User: The target is TusB, a subunit of a sulfur transfer complex from Pasteurellaceae, and the binder is a nanobody. Where on TusB does it sit?

Target sequence: MLYTFSQAVYDKNELNRYFQYMNEDDAVVLWQDGVLLAIKETDLLAESKAPIYVLDTDVQARGLVDLINDNWLISSDDLTELTNEVTPQFAL

Starting nanobody sequence: QVQLVESGGGLVQAGGSLRLSCAASGSISRIYIMGWYRQAPGKQREVVATSITERVTHYADSVKGRFTISRDNDKNTVDLQMNNLKPEDTADYYCRARIELRSGEEYVYWGQGTQVTVSS

Co-folded model of the target and the binder:
């Protein structure tokens, strides 16, 4: 399953539950305002069973390039490929 | 009806290189995620590198910059180039793939493993 997070704020209990449900076949994409989770939820993301990705254009648009782990950055083309290969999508 | 076969393991001195290969064969319609996992004696199995798509990859922090995963969807193979090997890389290495069969069903498959030993 592809988990896509588009918002800067989520209920903490629900957020914890999503990450507990995930496995290594899933993937996480932070995009739009969801890129802020990479700064706000560092401990949660560090313990994720699923790989974490952050859309590079949304990071650049918010001036966050120096604050986000470069290892997580993906392009729009990468995101398109993820949505085709990691199914279904759960948009949050 | 699907089989994953690993090759390329062996004994190597620290600082050396090995290339692992995994070939998937059988009644395959589509391969989704392919990757490499490892298990050292007395430890839990851990992810080493994953080809989530042809373009999108993931690496464990301990191997990033030293290991490179590459995938060939035409040959149904995934390779792991391991450079600058360290004694802590000593483990059994396993190929794993999520595969859609020609029947339309999806399963996870594991290979038999290939041993990598890195001597100091």
């Amino acid at each position: 399953m592809l988990y896509t997070f588009s918002q800067a704020v989520y209920d903490k209990n629900e957020l914890n539950r999503y990450f507990q449900y995930m496995n290594e076949d899933d993937a996480v994409v932070l995009w739009q305002d969801g890129v802020l989770l990479a700064i706000k939820e560092t401990d949660l993301l560090a313990e994720s069973k699923a790989p974490i990705y952050v859309l590079d254009t949304d990071v650049q648009a918010r001036g966050l390039v120096d604050l986000i782990n470069d290892n997580w950055l993906i392009s729009s083309d990468d995101l398109t490929e993820l949505t085709n290969e990691v199914t279904p999508q759960f948009a949050l | 009806q699907v089989q994953l076969v690993e090759s390329g393991g062996g004994l190597v001195q620290a600082g050396g290189s090995l290339r692992l290969s995994c070939a998937a064969s059988g009644s395959i319609s589509r391969i989704y995620i392919m990757g490499w996992y490892r298990q050292a004696p007395g430890k839990q199995r851990e992810v080493v590198a994953t080809s989530i798509t042809e373009r999108v990859t993931h690496y464990a922090d301990s191997v990033k910059g030293r290991f490179t995963i590459s995938r060939d969807n035409d040959k149904n193979t995934v390779d792991l180039q391991m450079n600058n090997l360290k004694p802590e890389d000593t483990a059994d290495y396993y190929c794993r793939a999520r595969i859609e069969l020609r029947s339309g069903e999806e399963y996870v498959y594991w290979g038999q493993g290939t041993q990598v030993t890195v001597s100091s």

Model: The site spans an acidic loop at E24 and D25, a strand region around P51 and Y53, and a helical stretch carrying D78, E81, L82 and E85. The nanobody's CDR2 lies across the strand and helix, while CDR1 and CDR3 reach the loop. Numbering is sequential along each chain and follows no antibody scheme. All structures and outcomes here are computed, not measured.

User: Each variant is compared with the incumbent, the best design so far. What does T53I in CDR2 do?

Model: It ranks lower than the start. The threonine hydrogen-bonds to the target's E81 and rests against E81, L82 and E85. Isoleucine has no hydroxyl, which may be the cost in this setting, though the variant cannot be placed reliably enough to tell.

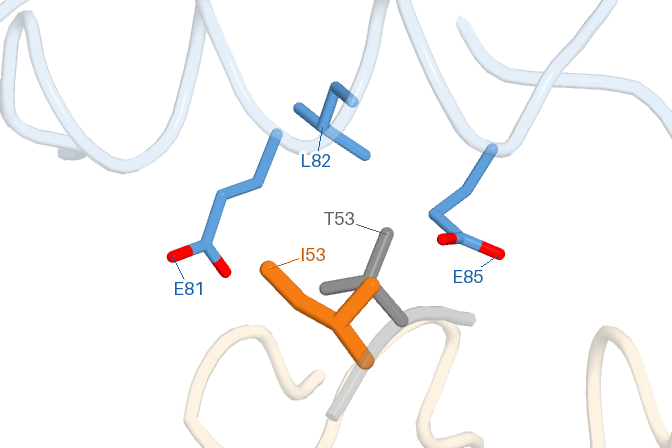
T53I beside the target's E81, L82 and E85, with the old side chain gray, the new one orange and target residues blue. Only one of the repeated predictions is pictured each time, with dashes for its possible hydrogen bonds; the discussion ignores those that don't recur across predictions.

User: And T57V, further along CDR2?

Model: The ranking is essentially unchanged, so the start remains the incumbent. Threonine makes a backbone hydrogen bond to the target's Y53, whereas the similarly shaped valine only grazes that residue. The contacts don't explain why losing the bond costs so little.

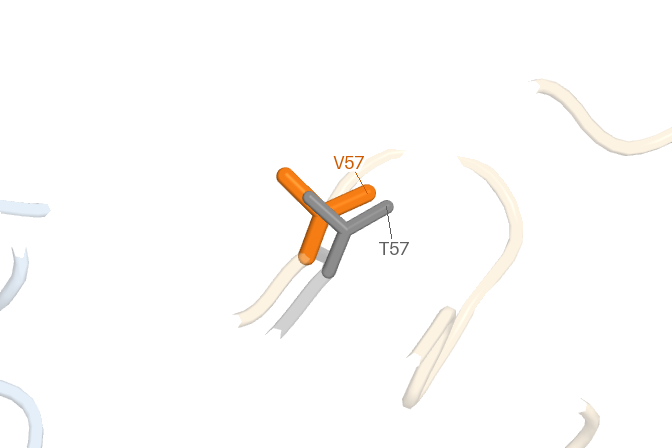
T57V, with no target residue near enough to be drawn.

User: What about Y32D in CDR1?

Model: The modelled interaction gets much weaker. The tyrosine only brushes the target's E85, and the variant has no dependable placement. Aspartate could be repelled by that glutamate, or the ring may help shape the binder's loop.

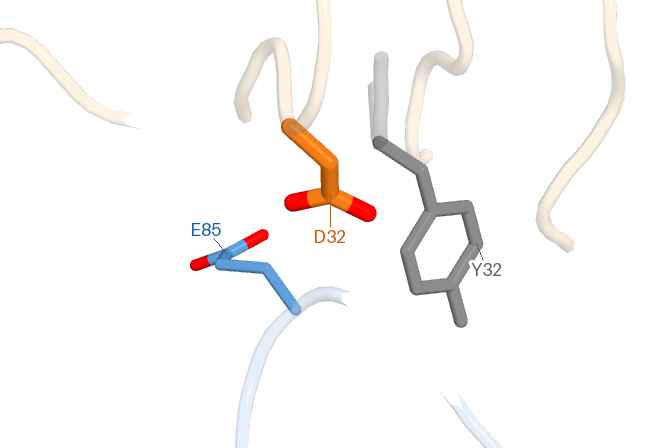
Y32D with the target's E85.

User: How does V108L in CDR3 fare?

Model: It is expected to hurt. Valine makes only glancing contact with the target's D25, and with leucine the binder's position becomes uncertain. So marginal a contact does not explain the drop.

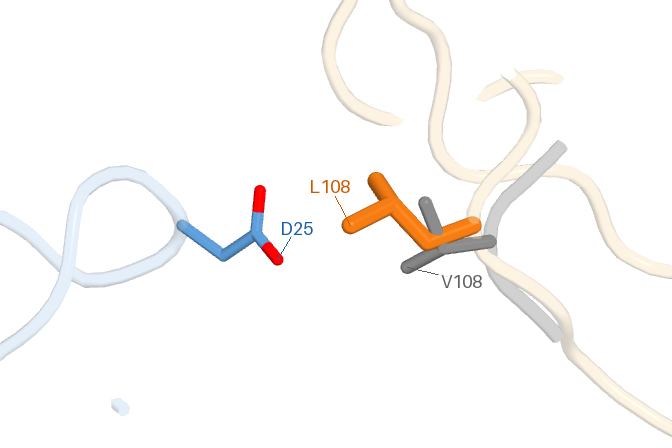
V108L with the target's D25.

User: What happens with R55Q in CDR2?

Model: This variant ranks lower. The arginine forms a salt bridge with the target's D78 and lies against E81, to which it also makes a backbone hydrogen bond. No trustworthy complex emerges with glutamine, which is polar but lacks the charge that presumably suits this acidic helix.

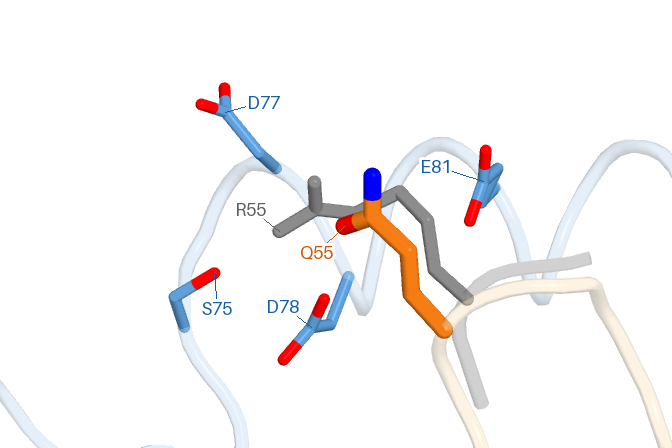
R55Q with the target's S75, D77, D78 and E81.

User: And T53H?

Model: It ranks far lower. Threonine fits against the target's E81, L82 and E85 while hydrogen-bonding to E81. Histidine can form hydrogen bonds too, but its ring may be too bulky here. That is an inference, as the variant's arrangement is unresolved.

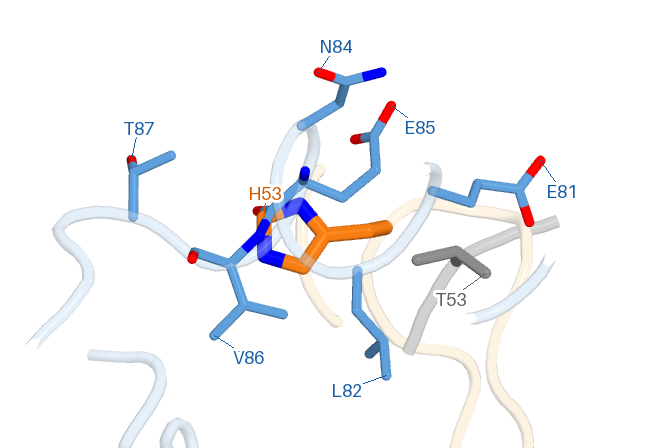
T53H laid onto the earlier design's pose, with the target's E81, L82, N84, E85, V86 and T87.

User: What does V56D in CDR2 do?

Model: The mutation is expected to hurt badly. Valine nestles among the target's Y53, L82 and D78, and the aspartate variant finds no convincing fit. It would put a charge against two largely nonpolar side chains and beside another carboxylate, both likely to be costly.

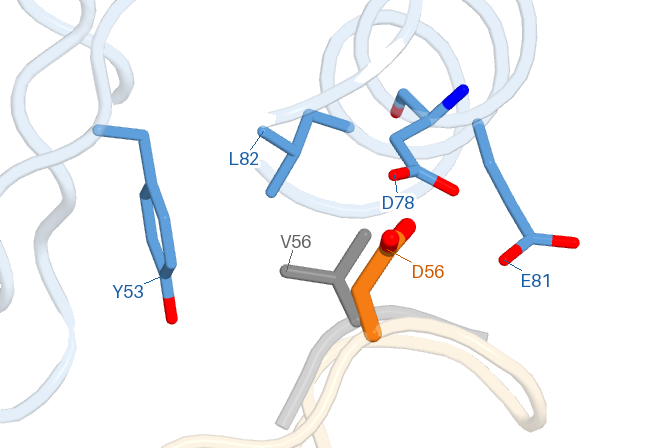
V56D laid onto the earlier design's pose, with the target's Y53, D78, E81 and L82.

User: How about R55A?

Model: The modelled interaction gets weaker. Alanine can neither pair with the target's D78 nor cover E81 as arginine does, and its placement is doubtful. Since glutamine also falls short, length and polarity without charge seem insufficient.

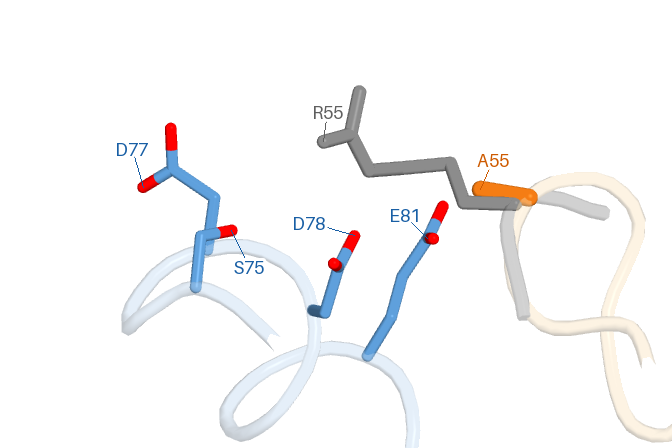
R55A with the target's S75, D77, D78 and E81.

User: What comes of I33H in CDR1?

Model: It ranks higher and becomes the incumbent. Isoleucine presses against the target's D25, while histidine only skims it. Elsewhere, the binder's Y59 gains a backbone hydrogen bond to the target's N71, and the binder's I52 loses contact with the target's Y53. A polar ring may suit the acidic loop better, but the local contacts alone don't account for the gain.

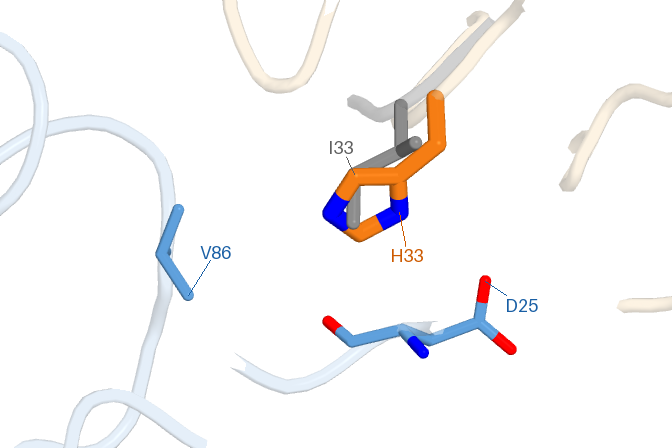
I33H with the target's D25 and V86.

User: With H33 in place, what does R98V in CDR3 do?

Model: The modelled interaction becomes far weaker. The arginine lies along the target's D25 and forms a salt bridge with it. Valine is short and uncharged, so it probably forfeits both, though the variant has no reliable structure to confirm this.

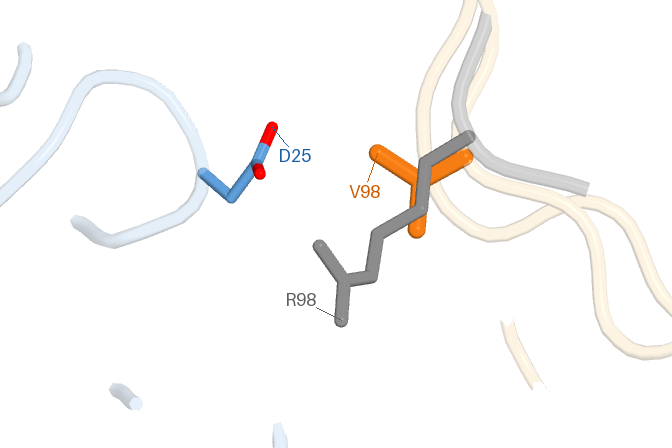
R98V with the target's D25.

User: And R55G?

Model: It ranks far below the incumbent. In this background the arginine rests on the target's E81 and makes a backbone hydrogen bond to it. Glycine leaves the complex poorly defined. Like glutamine and alanine it removes a positive charge near the acidic helix, and it may also make CDR2 too flexible.

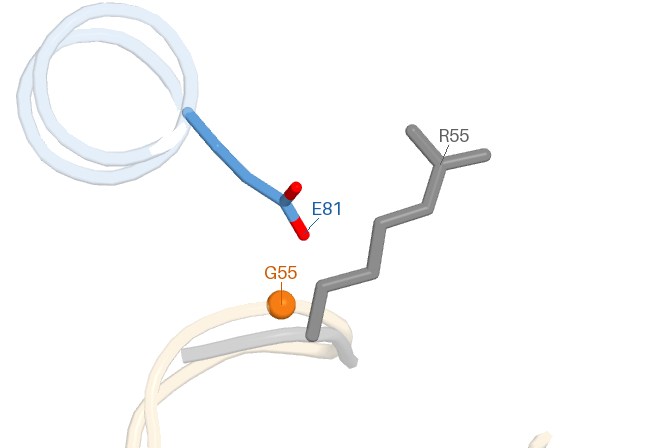
R55G laid onto the earlier design's pose, with the target's E81.

User: What is the result of I52W in CDR2?

Model: The modelled interaction gets much stronger, and this variant takes over as incumbent. Isoleucine contacts only the target's P51, whereas tryptophan reaches D25, A27, Y53, L82 and V86. Its broad ring appears to fill a largely nonpolar space between loop, strand and helix. The binder's H33 also gains contact with the target's P51 and a hydrogen bond to the E24 backbone, while the binder's R55 loses its backbone bond to the target's E81.

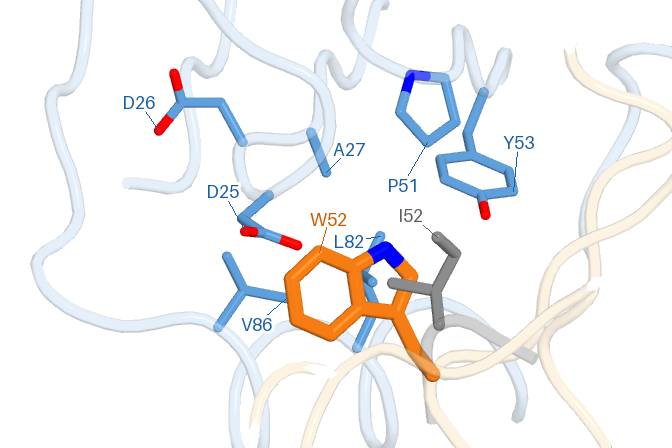
I52W with the target's D25, D26, A27, P51, Y53, L82 and V86.

User: What does T53I do now, alongside H33 and W52?

Model: Here it ranks higher and is carried forward. Threonine hydrogen-bonds to the target's E81 and touches E81 and E85. Isoleucine lies against E85 and makes a backbone hydrogen bond to it. New hydrogen bonds also join the binder's H33 to the target's D25, its W52 to the target's Y53, and its E54, through backbone, to the target's E81. The binder's R30 loses its salt bridge with E85, and H33 and W52 lose contact with the target's P51 and A27, respectively.

The same mutation ranks lower in the starting design, so its effect depends on the other residues. Perhaps the interface settles differently with H33 and W52, making the hydroxyl dispensable.

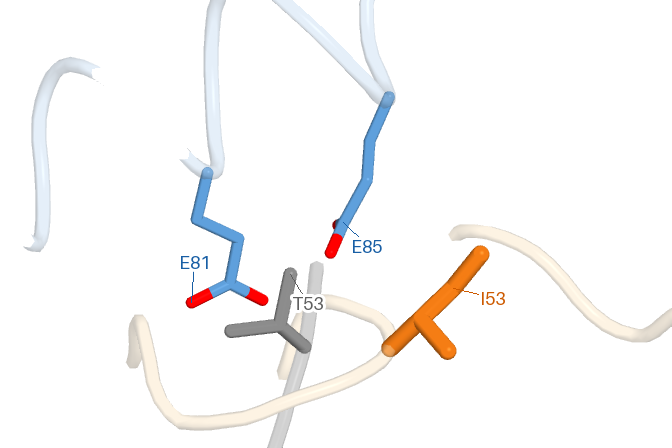
T53I with the target's E81 and E85.

User: How does R96Y in CDR3 compare?

Model: It is expected to hurt a great deal. The arginine forms a salt bridge with the target's D25, which neutral tyrosine cannot reproduce. That loss is a plausible cause, although the variant's placement is too uncertain to inspect.

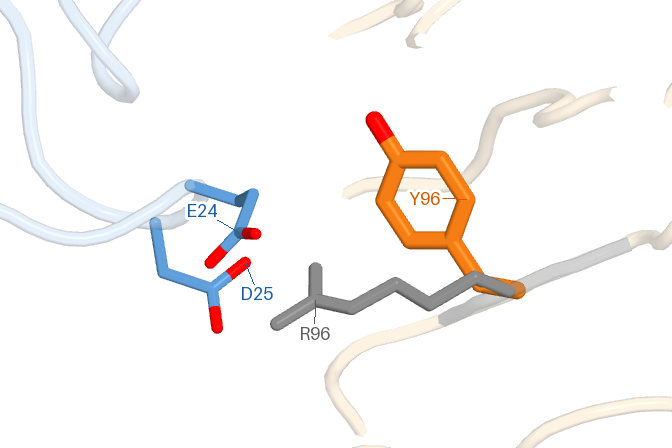
R96Y laid onto the earlier design's pose, with the target's E24 and D25.

User: What about W52H?

Model: The ranking falls steeply. Tryptophan contacts the target's D25, L82 and V86 and hydrogen-bonds to its Y53. Histidine yields no credible complex, and its smaller, more polar ring probably covers too little of this surface.

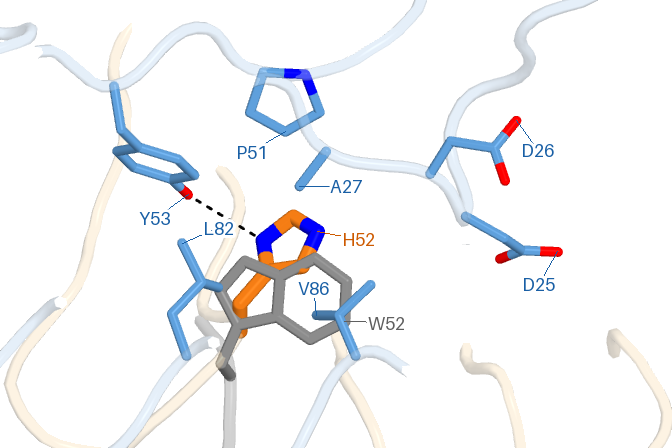
W52H with the target's D25, D26, A27, P51, Y53, L82 and V86.

User: And R96K?

Model: The modelled interaction is much weaker. Lysine keeps the charge that arginine brings to the target's D25, yet the binder has no well-defined position. Taken with the tyrosine result, this suggests that arginine's reach or its flat, multiply hydrogen-bonding tip matters, and that charge alone is insufficient.

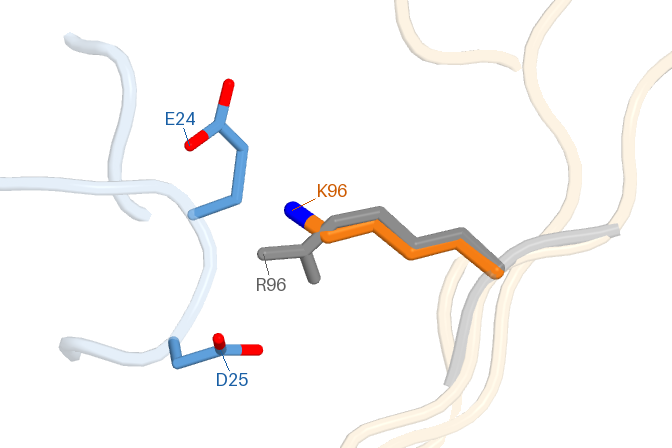
R96K laid onto the earlier design's pose, with the target's E24 and D25.

User: What does I53V do?

Model: It ranks about level, and the incumbent keeps I53. Valine retains both the contact with the target's E85 and the backbone hydrogen bond to it. The binder's E54 loses a backbone bond to E85 but also escapes its like charge, and the binder's R55 loses a bond to the target's D77 backbone. These changes may roughly cancel.

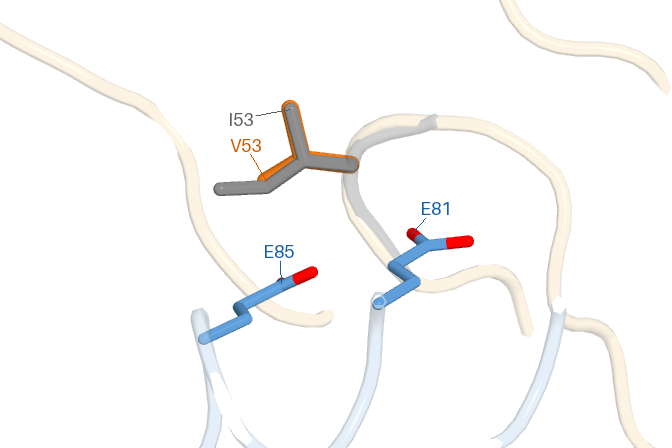
I53V with the target's E81 and E85.

User: And W52Y?

Model: This variant ranks far lower. Tyrosine still meets the target's L82 and V86 but lacks tryptophan's contact with D25 and hydrogen bond to the target's Y53. The binder's H33 loses its bond to the target's E24 backbone, and its I53 and E54 lose their backbone bonds to E85, although its R30 regains the salt bridge there. A single ring apparently cannot span the site as tryptophan does.

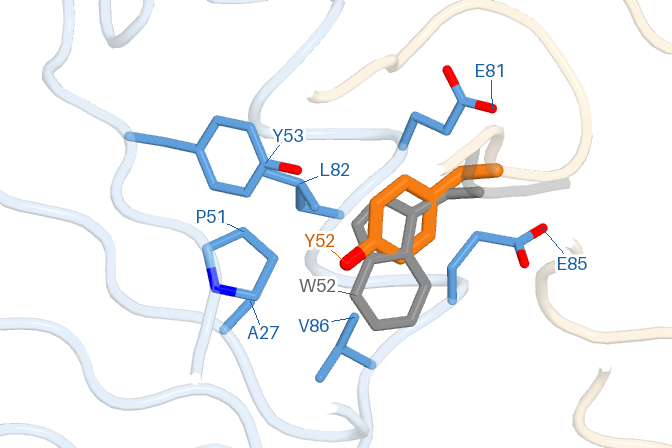
W52Y with the target's A27, P51, Y53, E81, L82, E85 and V86.

User: Which design comes out best overall?

Model: The one carrying I33H, I52W and T53I. It ranks far higher than the start and its interface is predicted with confidence, though whether it really binds is unknown.

Final sequence: QVQLVESGGGLVQAGGSLRLSCAASGSISRIYHMGWYRQAPGKQREVVATSWIERVTHYADSVKGRFTISRDNDKNTVDLQMNNLKPEDTADYYCRARIELRSGEEYVYWGQGTQVTVSS

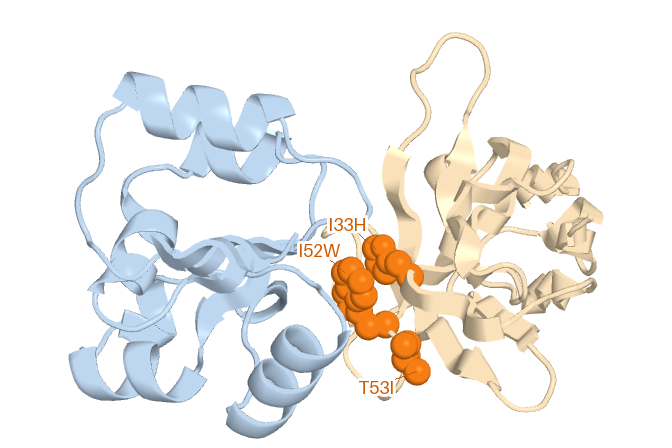
The whole final complex, with the target pale blue, the binder pale orange and the side chains that differ from the start as orange spheres.

User: So what does this target want from a binder?

Model: The predictions favor a large aromatic anchor flanked by arginines. Tryptophan at binder position 52 spans the target's D25, Y53, L82 and V86, and it outranks isoleucine, histidine and tyrosine. The binder's V56 adds a small nonpolar side chain against the target's Y53 and L82.

At the acidic loop, the predictions favor the binder's R96 and R98 pairing with the target's D25, and histidine at binder position 33 hydrogen-bonding to D25 and the E24 backbone. At the helix they favor the binder's R55 near the target's D78. Binder position 53 suits isoleucine or valine once H33 and W52 are present, but threonine ranks higher in the starting design. Binder position 57 tolerates threonine or valine.

The changes to avoid, by these predictions, are aspartate at binder positions 32 or 56, histidine at 53, leucine at 108, a smaller ring at 52, and the loss of arginine at 55, 96 or 98, even to lysine at 96.